# Editing a nanobody against an Arthrobacter YlxR family protein

Target, the YlxR family protein: MSLRHQPVRTCIGCRSRDDQANLVRWSAVSRSGVTVAEVDHRRQLAGRGAWLHPRPSCVELALKRKAFNRAFRGVVDSQSVERWLHTLRGTS

Starting nanobody binder, numbered sequentially: EVQLVESGGGLVQPGGSLRLSCTASGMFSRIIYMGWYRQAPGNQRELAATISSPGYADYADSVKGRFTISRDKNTVYLQMNSLKPEDTAVYYCHLIAYSRTGILPAYWGQGTQVTVSS

Computed backbone of the complex, before any changes:
Amino acid sequence: MSLRHQPVRTCIGCRSRDDQANLVRWSAVSRSGVTVAEVDHRRQLAGRGAWLHPRPSCVELALKRKAFNRAFRGVVDSQSVERWLHTLRGTS
Amino acid sequence: EVQLVESGGGLVQPGGSLRLSCTASGMFSRIIYMGWYRQAPGNQRELAATISSPGYADYADSVKGRFTISRDKNTVYLQMNSLKPEDTAVYYCHLIAYSRTGILPAYWGQGTQVTVSS
Repeated sequence: MSLRHQPVRTCIGCRSRDDQANLVRWSAVSRSGVTVAEVDHRRQLAGRGAWLHPRPSCVELALKRKAFNRAFRGVVDSQSVERWLHTLRGTS
Repeated sequence: EVQLVESGGGLVQPGGSLRLSCTASGMFSRIIYMGWYRQAPGNQRELAATISSPGYADYADSVKGRFTISRDKNTVYLQMNSLKPEDTAVYYCHLIAYSRTGILPAYWGQGTQVTVSS
């Protein structure tokens, strides 16, 4: 077993704290005048991040509660997150 | 562009053991999770076990203490001990990974049948 010392973040879906290695970081990016949520896997995007477990229950909670809007303090288009959720459920 | 190939399923008696393996290949950069979901006839696909990149394992309550997940590079293993008829299902390998530019869709294997019966 390999235990690593990693920063701890709060999942915006389930609100539990976890090692950031178990979470996906999302950032707000402007596209054609619309703020969208995008994955920031290299921490290259400026601004605040939203951390989310890559599992259906957490993604569903985040979408239901509009957690990206709260995290980024504004209206955020989360269609990319919704599309990704579909793949997490195993539908081809 | 990503493929998951499962193996190791089959028919065993109650109390028996099986070891599943799954190898990921193709265009991905970093694994976040690999693992196994299972689906019995007439049921929804459910988590059996996952392992994160640093090695944190997570298990469904129904398999804790009987199943052990491990990973060696791009191959994940599920050691299944003390098998019960209730473990009969198709077991699907599961991958969550980054590409060079973002996150990939979740990938699923073809499935491997595990049947526990006398």

All structures and binding outcomes here are computed predictions, not measurements.

## Trial 1: Ser53 to Ala, Pro54 to Thr

In the binder's CDR2, Ser53 has no steady contact and Pro54 rests on target Ala21. What do alanine and threonine do here?

Result: Predicted binding is stronger, and both edits enter the parent sequence, the best design so far. Ala53 packs on target Ala21, and Thr54 on Asp19 and Asn22. Both backbones hydrogen-bond to Asn22, as does the threonine side chain. Replacing proline frees a backbone NH, which may help.

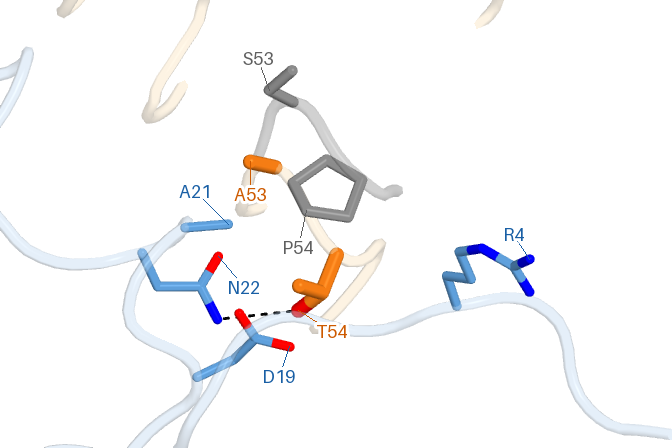
Pro54 to Thr and Ser53 to Ala near target Asp19, Ala21 and Asn22, with old side chains gray, new ones orange and target residues blue. Throughout, dashed lines are the polar contacts of just the one model drawn; the description keeps to bonds found in a majority of the models.

## Trial 2: Ala53 to Arg, Ile96 to Leu

Ala53 contacts target Ala21 and Asn22, while Ile96 in CDR3 packs on target Pro54 and Leu88. How do arginine and leucine compare?

Result: The variant greatly underperforms in silico. Leu96 keeps those contacts and adds target Trp84, but Arg53 loses its hold, making it the likelier, though unproven, cause.

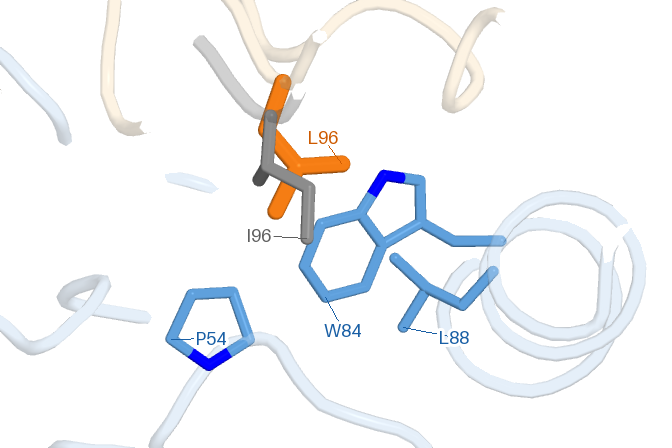
Ile96 to Leu beside target Pro54, Trp84 and Leu88.

## Trial 3: Ile32 to Asp, Tyr98 to Ser

Ile32 in CDR1 lies against target Asn22 and Pro54. Tyr98 packs on target Val24, Val39 and His41 and hydrogen-bonds to the Leu23 backbone. What happens with smaller, polar replacements?

Result: Predicted affinity is much lower, and no reliable complex emerges. Lost nonpolar packing is a plausible reason.

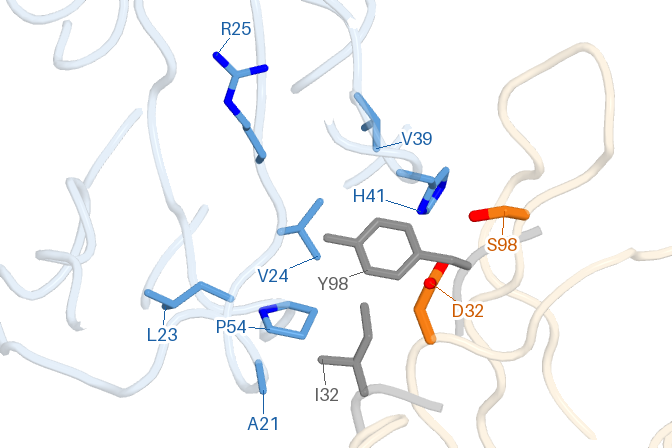
Tyr98 to Ser and Ile32 to Asp near target Val24, Val39, His41 and Pro54.

## Trial 4: Thr54 to Val

Thr54 packs on target Asp19 and hydrogen-bonds to Asn22. How does valine, similar in shape but without a hydroxyl, fare?

Result: It is predicted to bind more weakly. Val54 only grazes target Ala21 and Asn22, suggesting that the hydroxyl helps seat this loop.

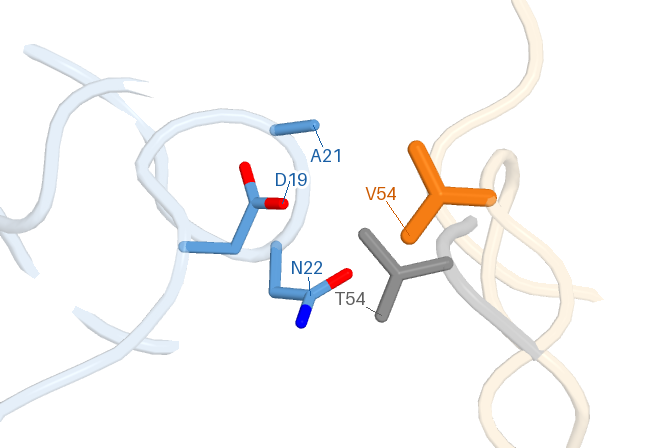
Thr54 to Val beside target Asp19, Ala21 and Asn22.

## Trial 5: Ile32 to Gly, Ser52 to Ala

Ile32 packs on target Asn22 and Pro54, and Ser52 hydrogen-bonds to Asn22. What follows from trimming both?

Result: Predicted binding is far weaker, with the binder's placement uncertain. Losing the isoleucine's packing may matter, but the edits cannot be separated.

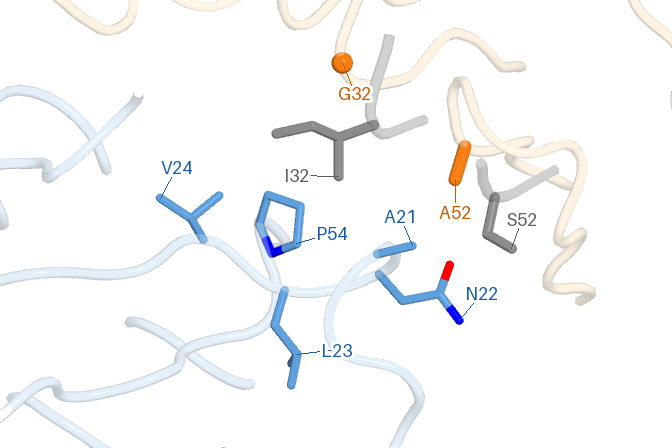
Ile32 to Gly and Ser52 to Ala near target Asn22 and Pro54.

## Trial 6: Arg30 to Met, Arg100 to Glu, Ala106 to Ser

Arg30 hydrogen-bonds to the target's Ala21 backbone, and the Arg100 backbone to target His41 and Arg42. Ala106 packs on target Thr87 and Leu88. How does this trio of edits perform?

Result: It underperforms badly in silico. Without a dependable structure, there are no contacts to explain why.

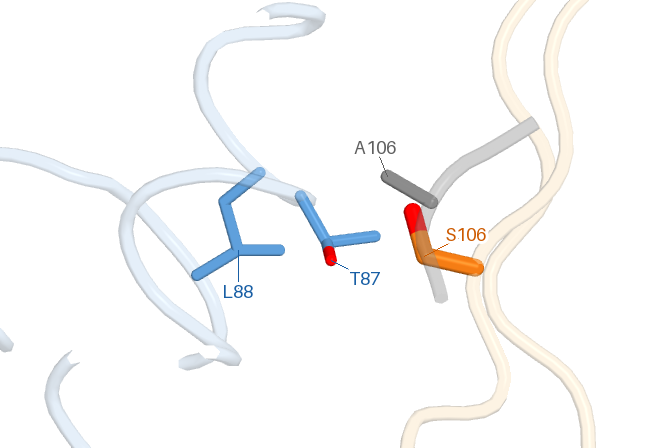
Ala106 to Ser beside target Thr87 and Leu88.

## Trial 7: Tyr33 to Met, Tyr56 to Arg, Thr101 to Ser

Tyr33 packs on target Pro54, Tyr56 has no lasting partner, and Thr101 brushes target His41. What does changing all three do?

Result: Predicted affinity is higher, and all three edits carry forward. Met33 and Ser101 make only faint contact, while Arg56 forms a salt bridge with target Asp18. That charge pair may explain the gain, though it is not tested alone.

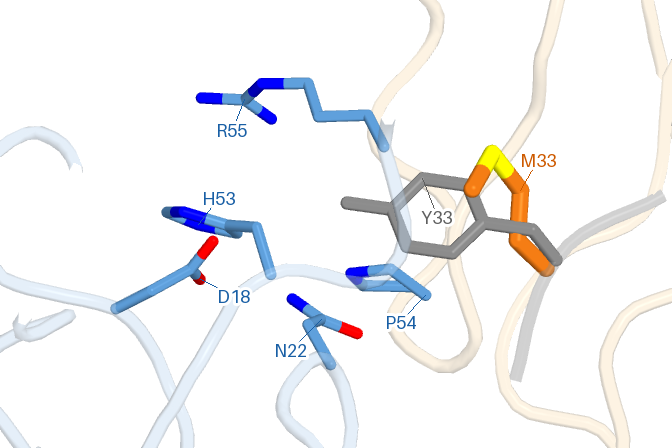
Tyr33 to Met near target Asn22, Pro54 and Arg55.

## Trial 8: Phe28 to Ile, Met33 to Tyr, Thr54 to Ser, Ile103 to Ser

Phe28 has no steady contact, Met33 skims target Pro54, and Thr54 holds target Asp19 and Asn22. Ile103 packs on target Val24, Val39 and Trp84. How do these edits combine?

Result: The variant is predicted to bind much more weakly. Ile28 stays clear, Tyr33 packs on target Asn22 and Pro54, and Ser54 keeps the hydrogen bonds. Ser103 leaves the hydrophobic patch, a likely cost even though binder Leu104 moves in.

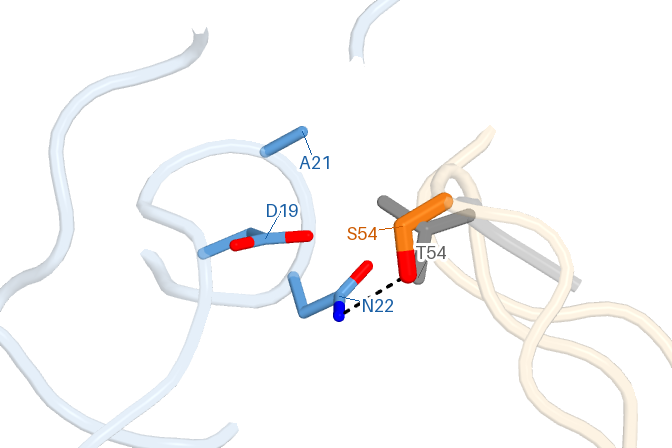
Thr54 to Ser beside target Asp19, Ala21 and Asn22.

## Trial 9: Ile32 to Arg, Arg56 to Pro, Ser101 to Arg, Ile103 to Val

Ile32 meets target Asn22 and Pro54, Arg56 pairs with Asp18, Ser101 grazes His41, and Ile103 covers Val24, Val39 and Trp84. What is the combined effect?

Result: Predicted affinity is far lower, and the model finds no convincing arrangement. Removing the salt bridge and placing a charge at position 32 could both contribute.

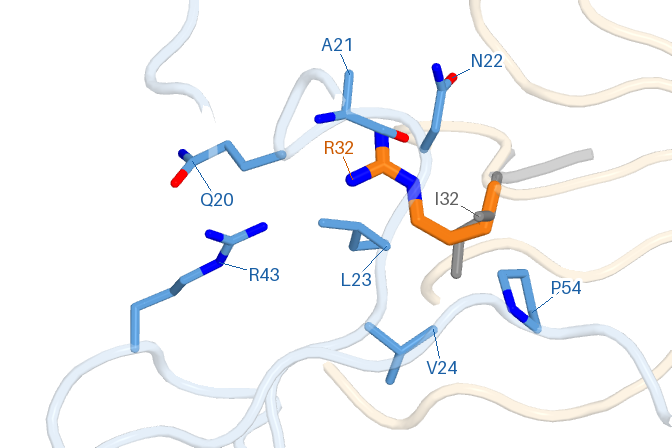
Ile32 to Arg near target Asn22, Leu23, Val24 and Pro54.

## Trial 10: Ser52 to Gly, Asp58 to Glu, Ile96 to Val, Pro105 to Gly

Ser52 hydrogen-bonds to target Asn22, and Asp58 has no regular contact. Ile96 packs on target Pro54 and Leu88, and Pro105 on Thr87. How does the binder respond?

Result: It outperforms the parent sequence in silico and replaces it. Glu58 forms a salt bridge with target Arg55, despite nearing the like-charged Asp18. Val96 packs on target Pro54 and Trp84, and both glycines make little contact. Glutamate's longer reach may help, as may a new hydrogen bond from Arg56 to the target's Arg17 backbone.

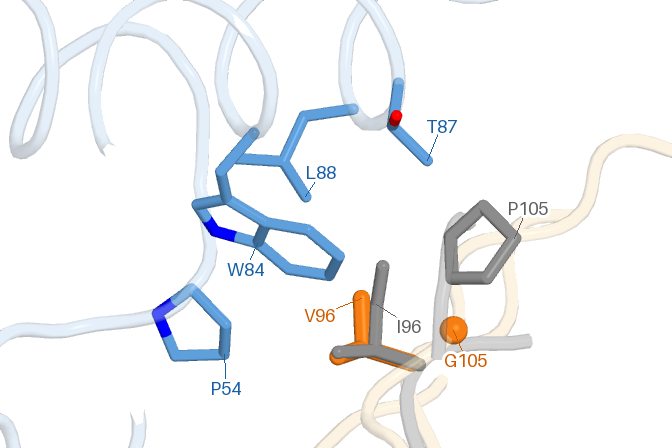
Ile96 to Val and Pro105 to Gly near target Pro54, Trp84, Thr87 and Leu88.

## Trial 11: Val96 to Thr, Tyr98 to Asp, Gly105 to Val

Val96 packs on target Pro54 and Trp84, Tyr98 packs on His41, and Gly105 skims Trp84. What do these CDR3 edits bring?

Result: Predicted binding is much weaker. Thr96 hydrogen-bonds to the target's Pro54 backbone and Asp98 to His41, while Val105 finds no partner. Binder residues 96 and 106 lose target Trp84, so the new bonds apparently fail to repay lost packing.

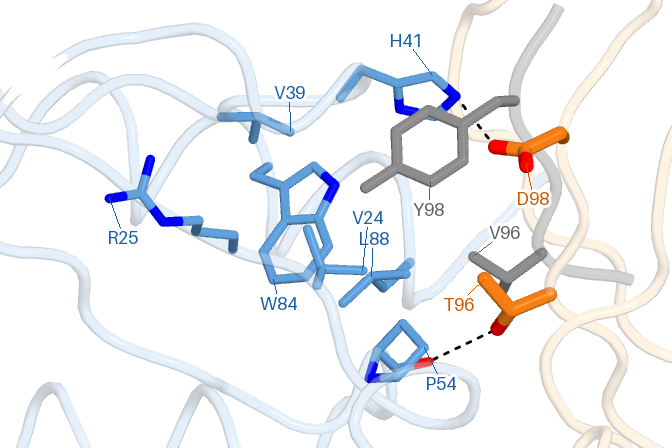
Val96 to Thr and Tyr98 to Asp near target His41, Pro54 and Trp84.

## Trial 12: Gly102 to Leu, Ala106 to Gly

Gly102 lightly touches target His41, and Ala106 nestles against Trp84, Thr87 and Leu88. What comes of enlarging one and shrinking the other?

Result: The design greatly underperforms in silico. Leu102 packs on target His41 and Arg42, but Gly106 merely brushes Thr87. The missing methyl group may be costly, as may lost flexibility at position 102.

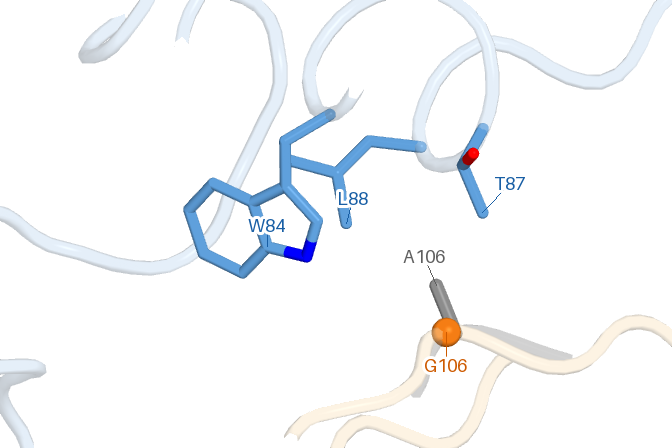
Ala106 to Gly beside target Trp84, Thr87 and Leu88.

## Trial 13: Arg30 to Tyr

Arg30 in CDR1 now lies against target His41. What does an aromatic ring do there?

Result: The binder is predicted to bind more tightly, and the edit is kept. Tyr30 packs on target Ala21 and His41 and hydrogen-bonds to the Ala21 backbone, while binder Ile32 gains target Leu23 and Val24. The ring seems to seat CDR1 better.

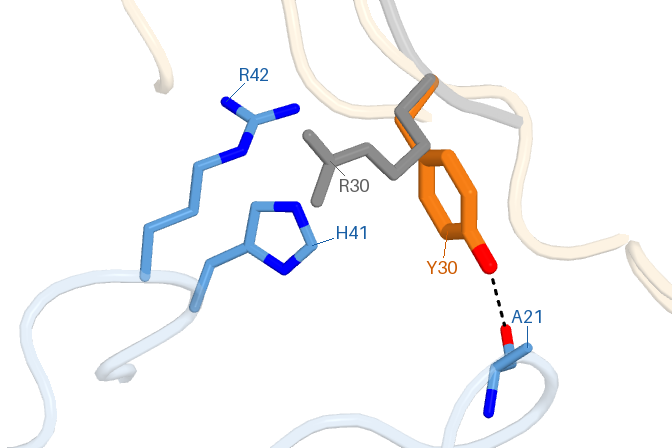
Arg30 to Tyr beside target Ala21, His41 and Arg42.

## Trial 14: Tyr30 to Phe

Tyr30 packs on target Ala21 and His41 and hydrogen-bonds to the Ala21 backbone. What happens without its hydroxyl?

Result: Predicted affinity is essentially unchanged, and tyrosine stays. Phe30 keeps the packing without the bond, suggesting that the ring does most of the work.

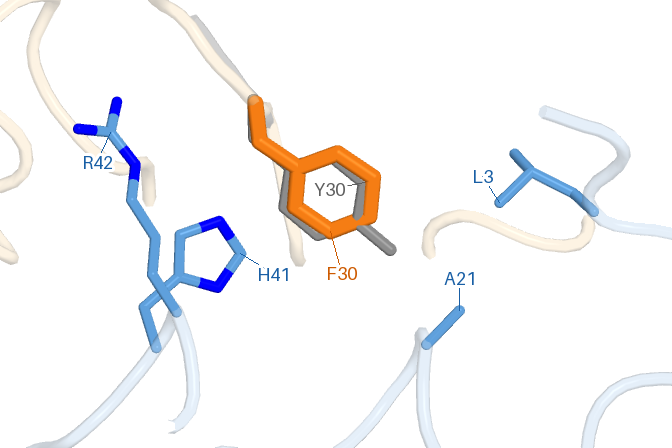
Tyr30 to Phe beside target Ala21 and His41.

## Trial 15: Arg56 to Ser, Leu104 to Val

Arg56 engages target Asp18 and the Arg17 backbone, and Leu104 covers Val24, Val39 and Trp84. How do shorter side chains fare?

Result: Predicted binding is far weaker. Ser56 only skims target Asn22, and Val104 no longer reaches Val24. Both the lost salt bridge and the reduced packing may count.

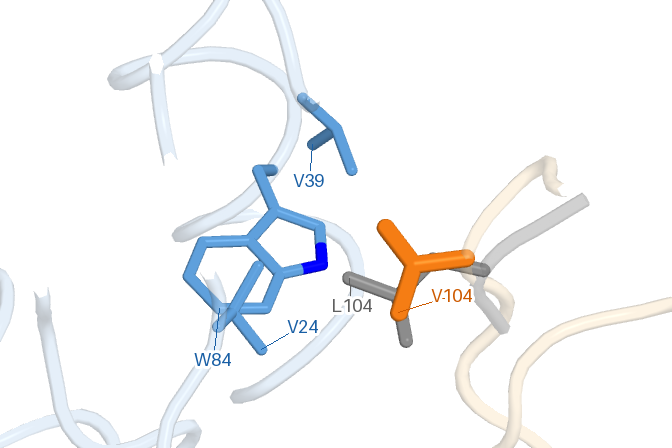
Leu104 to Val beside target Val24, Val39 and Trp84.

## Trial 16: Ile32 to Phe, Thr50 to Tyr, Gly105 to Ser

Ile32 packs on target Asn22, Leu23, Val24 and Pro54. Thr50 grazes target Arg55, and Gly105 grazes Trp84. What does added bulk do?

Result: Predicted affinity is much lower. Tyr50 packs on and hydrogen-bonds to target Arg55, but Phe32 loses Asn22 and Ser105 has no steady contact. Binder Ala106 also leaves target Trp84. The contacts single out no clear cause.

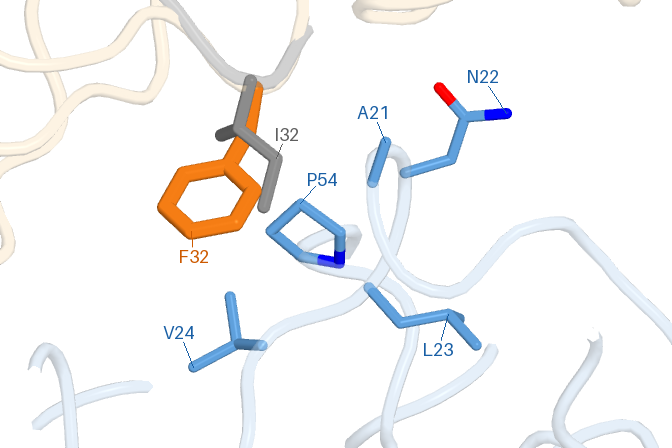
Ile32 to Phe near target Asn22, Leu23, Val24 and Pro54.

## Trial 17: Gly52 to Asp

Gly52 makes slight contact with target Asn22. How does an acidic side chain suit this spot?

Result: It underperforms in silico. Asp52 hydrogen-bonds to target Asn22 but sits near Asp18, and binder Arg56 loses its bond to the target's Arg17 backbone. Charge repulsion and crowding probably outweigh the new bond.

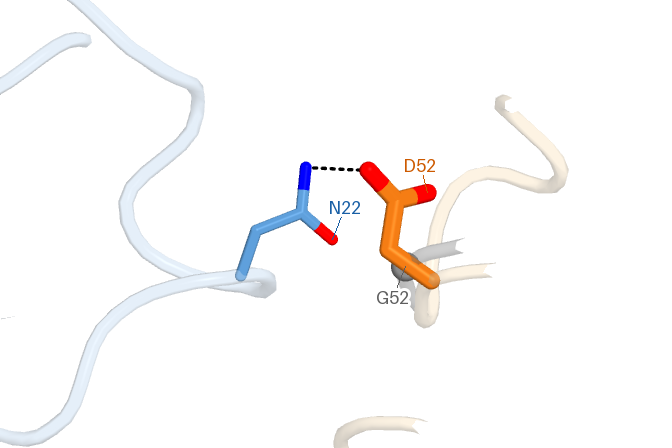
Gly52 to Asp beside target Asn22.

## Trial 18: Val96 to Ser

Val96 packs on target Pro54 and Trp84. What does a small polar residue do instead?

Result: The variant is predicted to bind more weakly. Like threonine earlier, Ser96 hydrogen-bonds to the target's Pro54 backbone but loses Trp84, suggesting that this site prefers nonpolar packing.

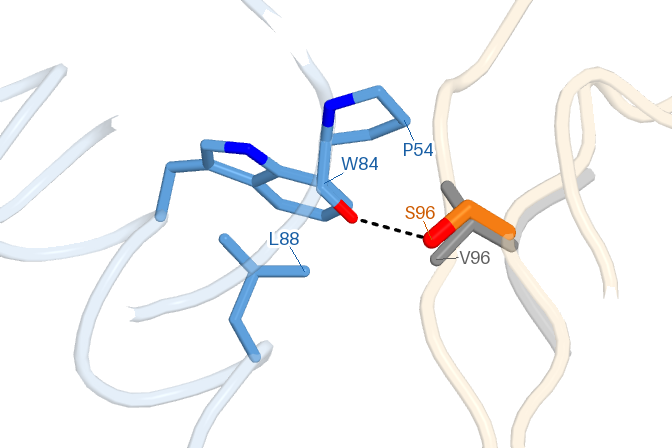
Val96 to Ser beside target Pro54, Trp84 and Leu88.

## The final design and what the target wants

The best design comes from trial 13 and combines the edits of trials 1, 7, 10 and 13. Its modelled interface is confident, and its predicted binding is far stronger than the starting design's.

Final sequence: EVQLVESGGGLVQPGGSLRLSCTASGMFSYIIMMGWYRQAPGNQRELAATIGATGRAEYADSVKGRFTISRDKNTVYLQMNSLKPEDTAVYYCHLVAYSRSGILGAYWGQGTQVTVSS

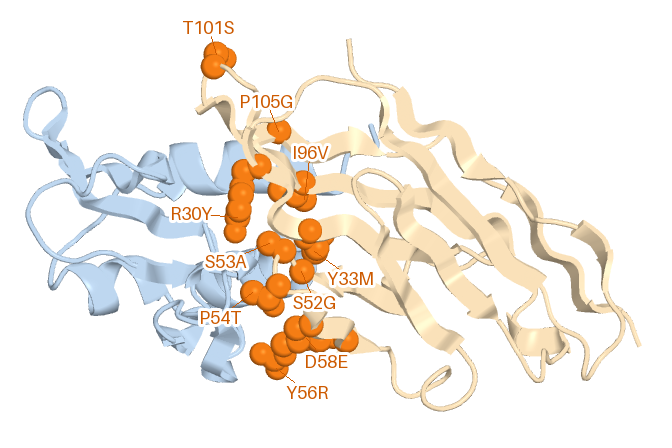
The whole final complex, with the target pale blue, the binder pale orange and side chains that differ from the start as orange spheres.

Single edits give the clearest guidance. The predictions favor an aromatic ring at binder position 30 against target Ala21 and His41, a hydroxyl-bearing Thr54 against target Asn22, and a nonpolar Val96 against target Pro54 and Trp84.

Grouped edits add more tentative preferences. Binder Ile32, Tyr98, Leu104 and Ala106 cover the largely hydrophobic surface around target Val24, Val39, Pro54, Trp84 and Leu88. Small residues at binder positions 52 and 53 fit beside target Asn22, while binder Arg56 and Glu58 pair with target Asp18 and Arg55, respectively.

The predictions disfavor an acid at binder position 52 and trading hydrophobic packing for hydrogen bonds. Every variant that replaces binder Ile32 or Tyr98 also fares much worse in silico, though always alongside other edits.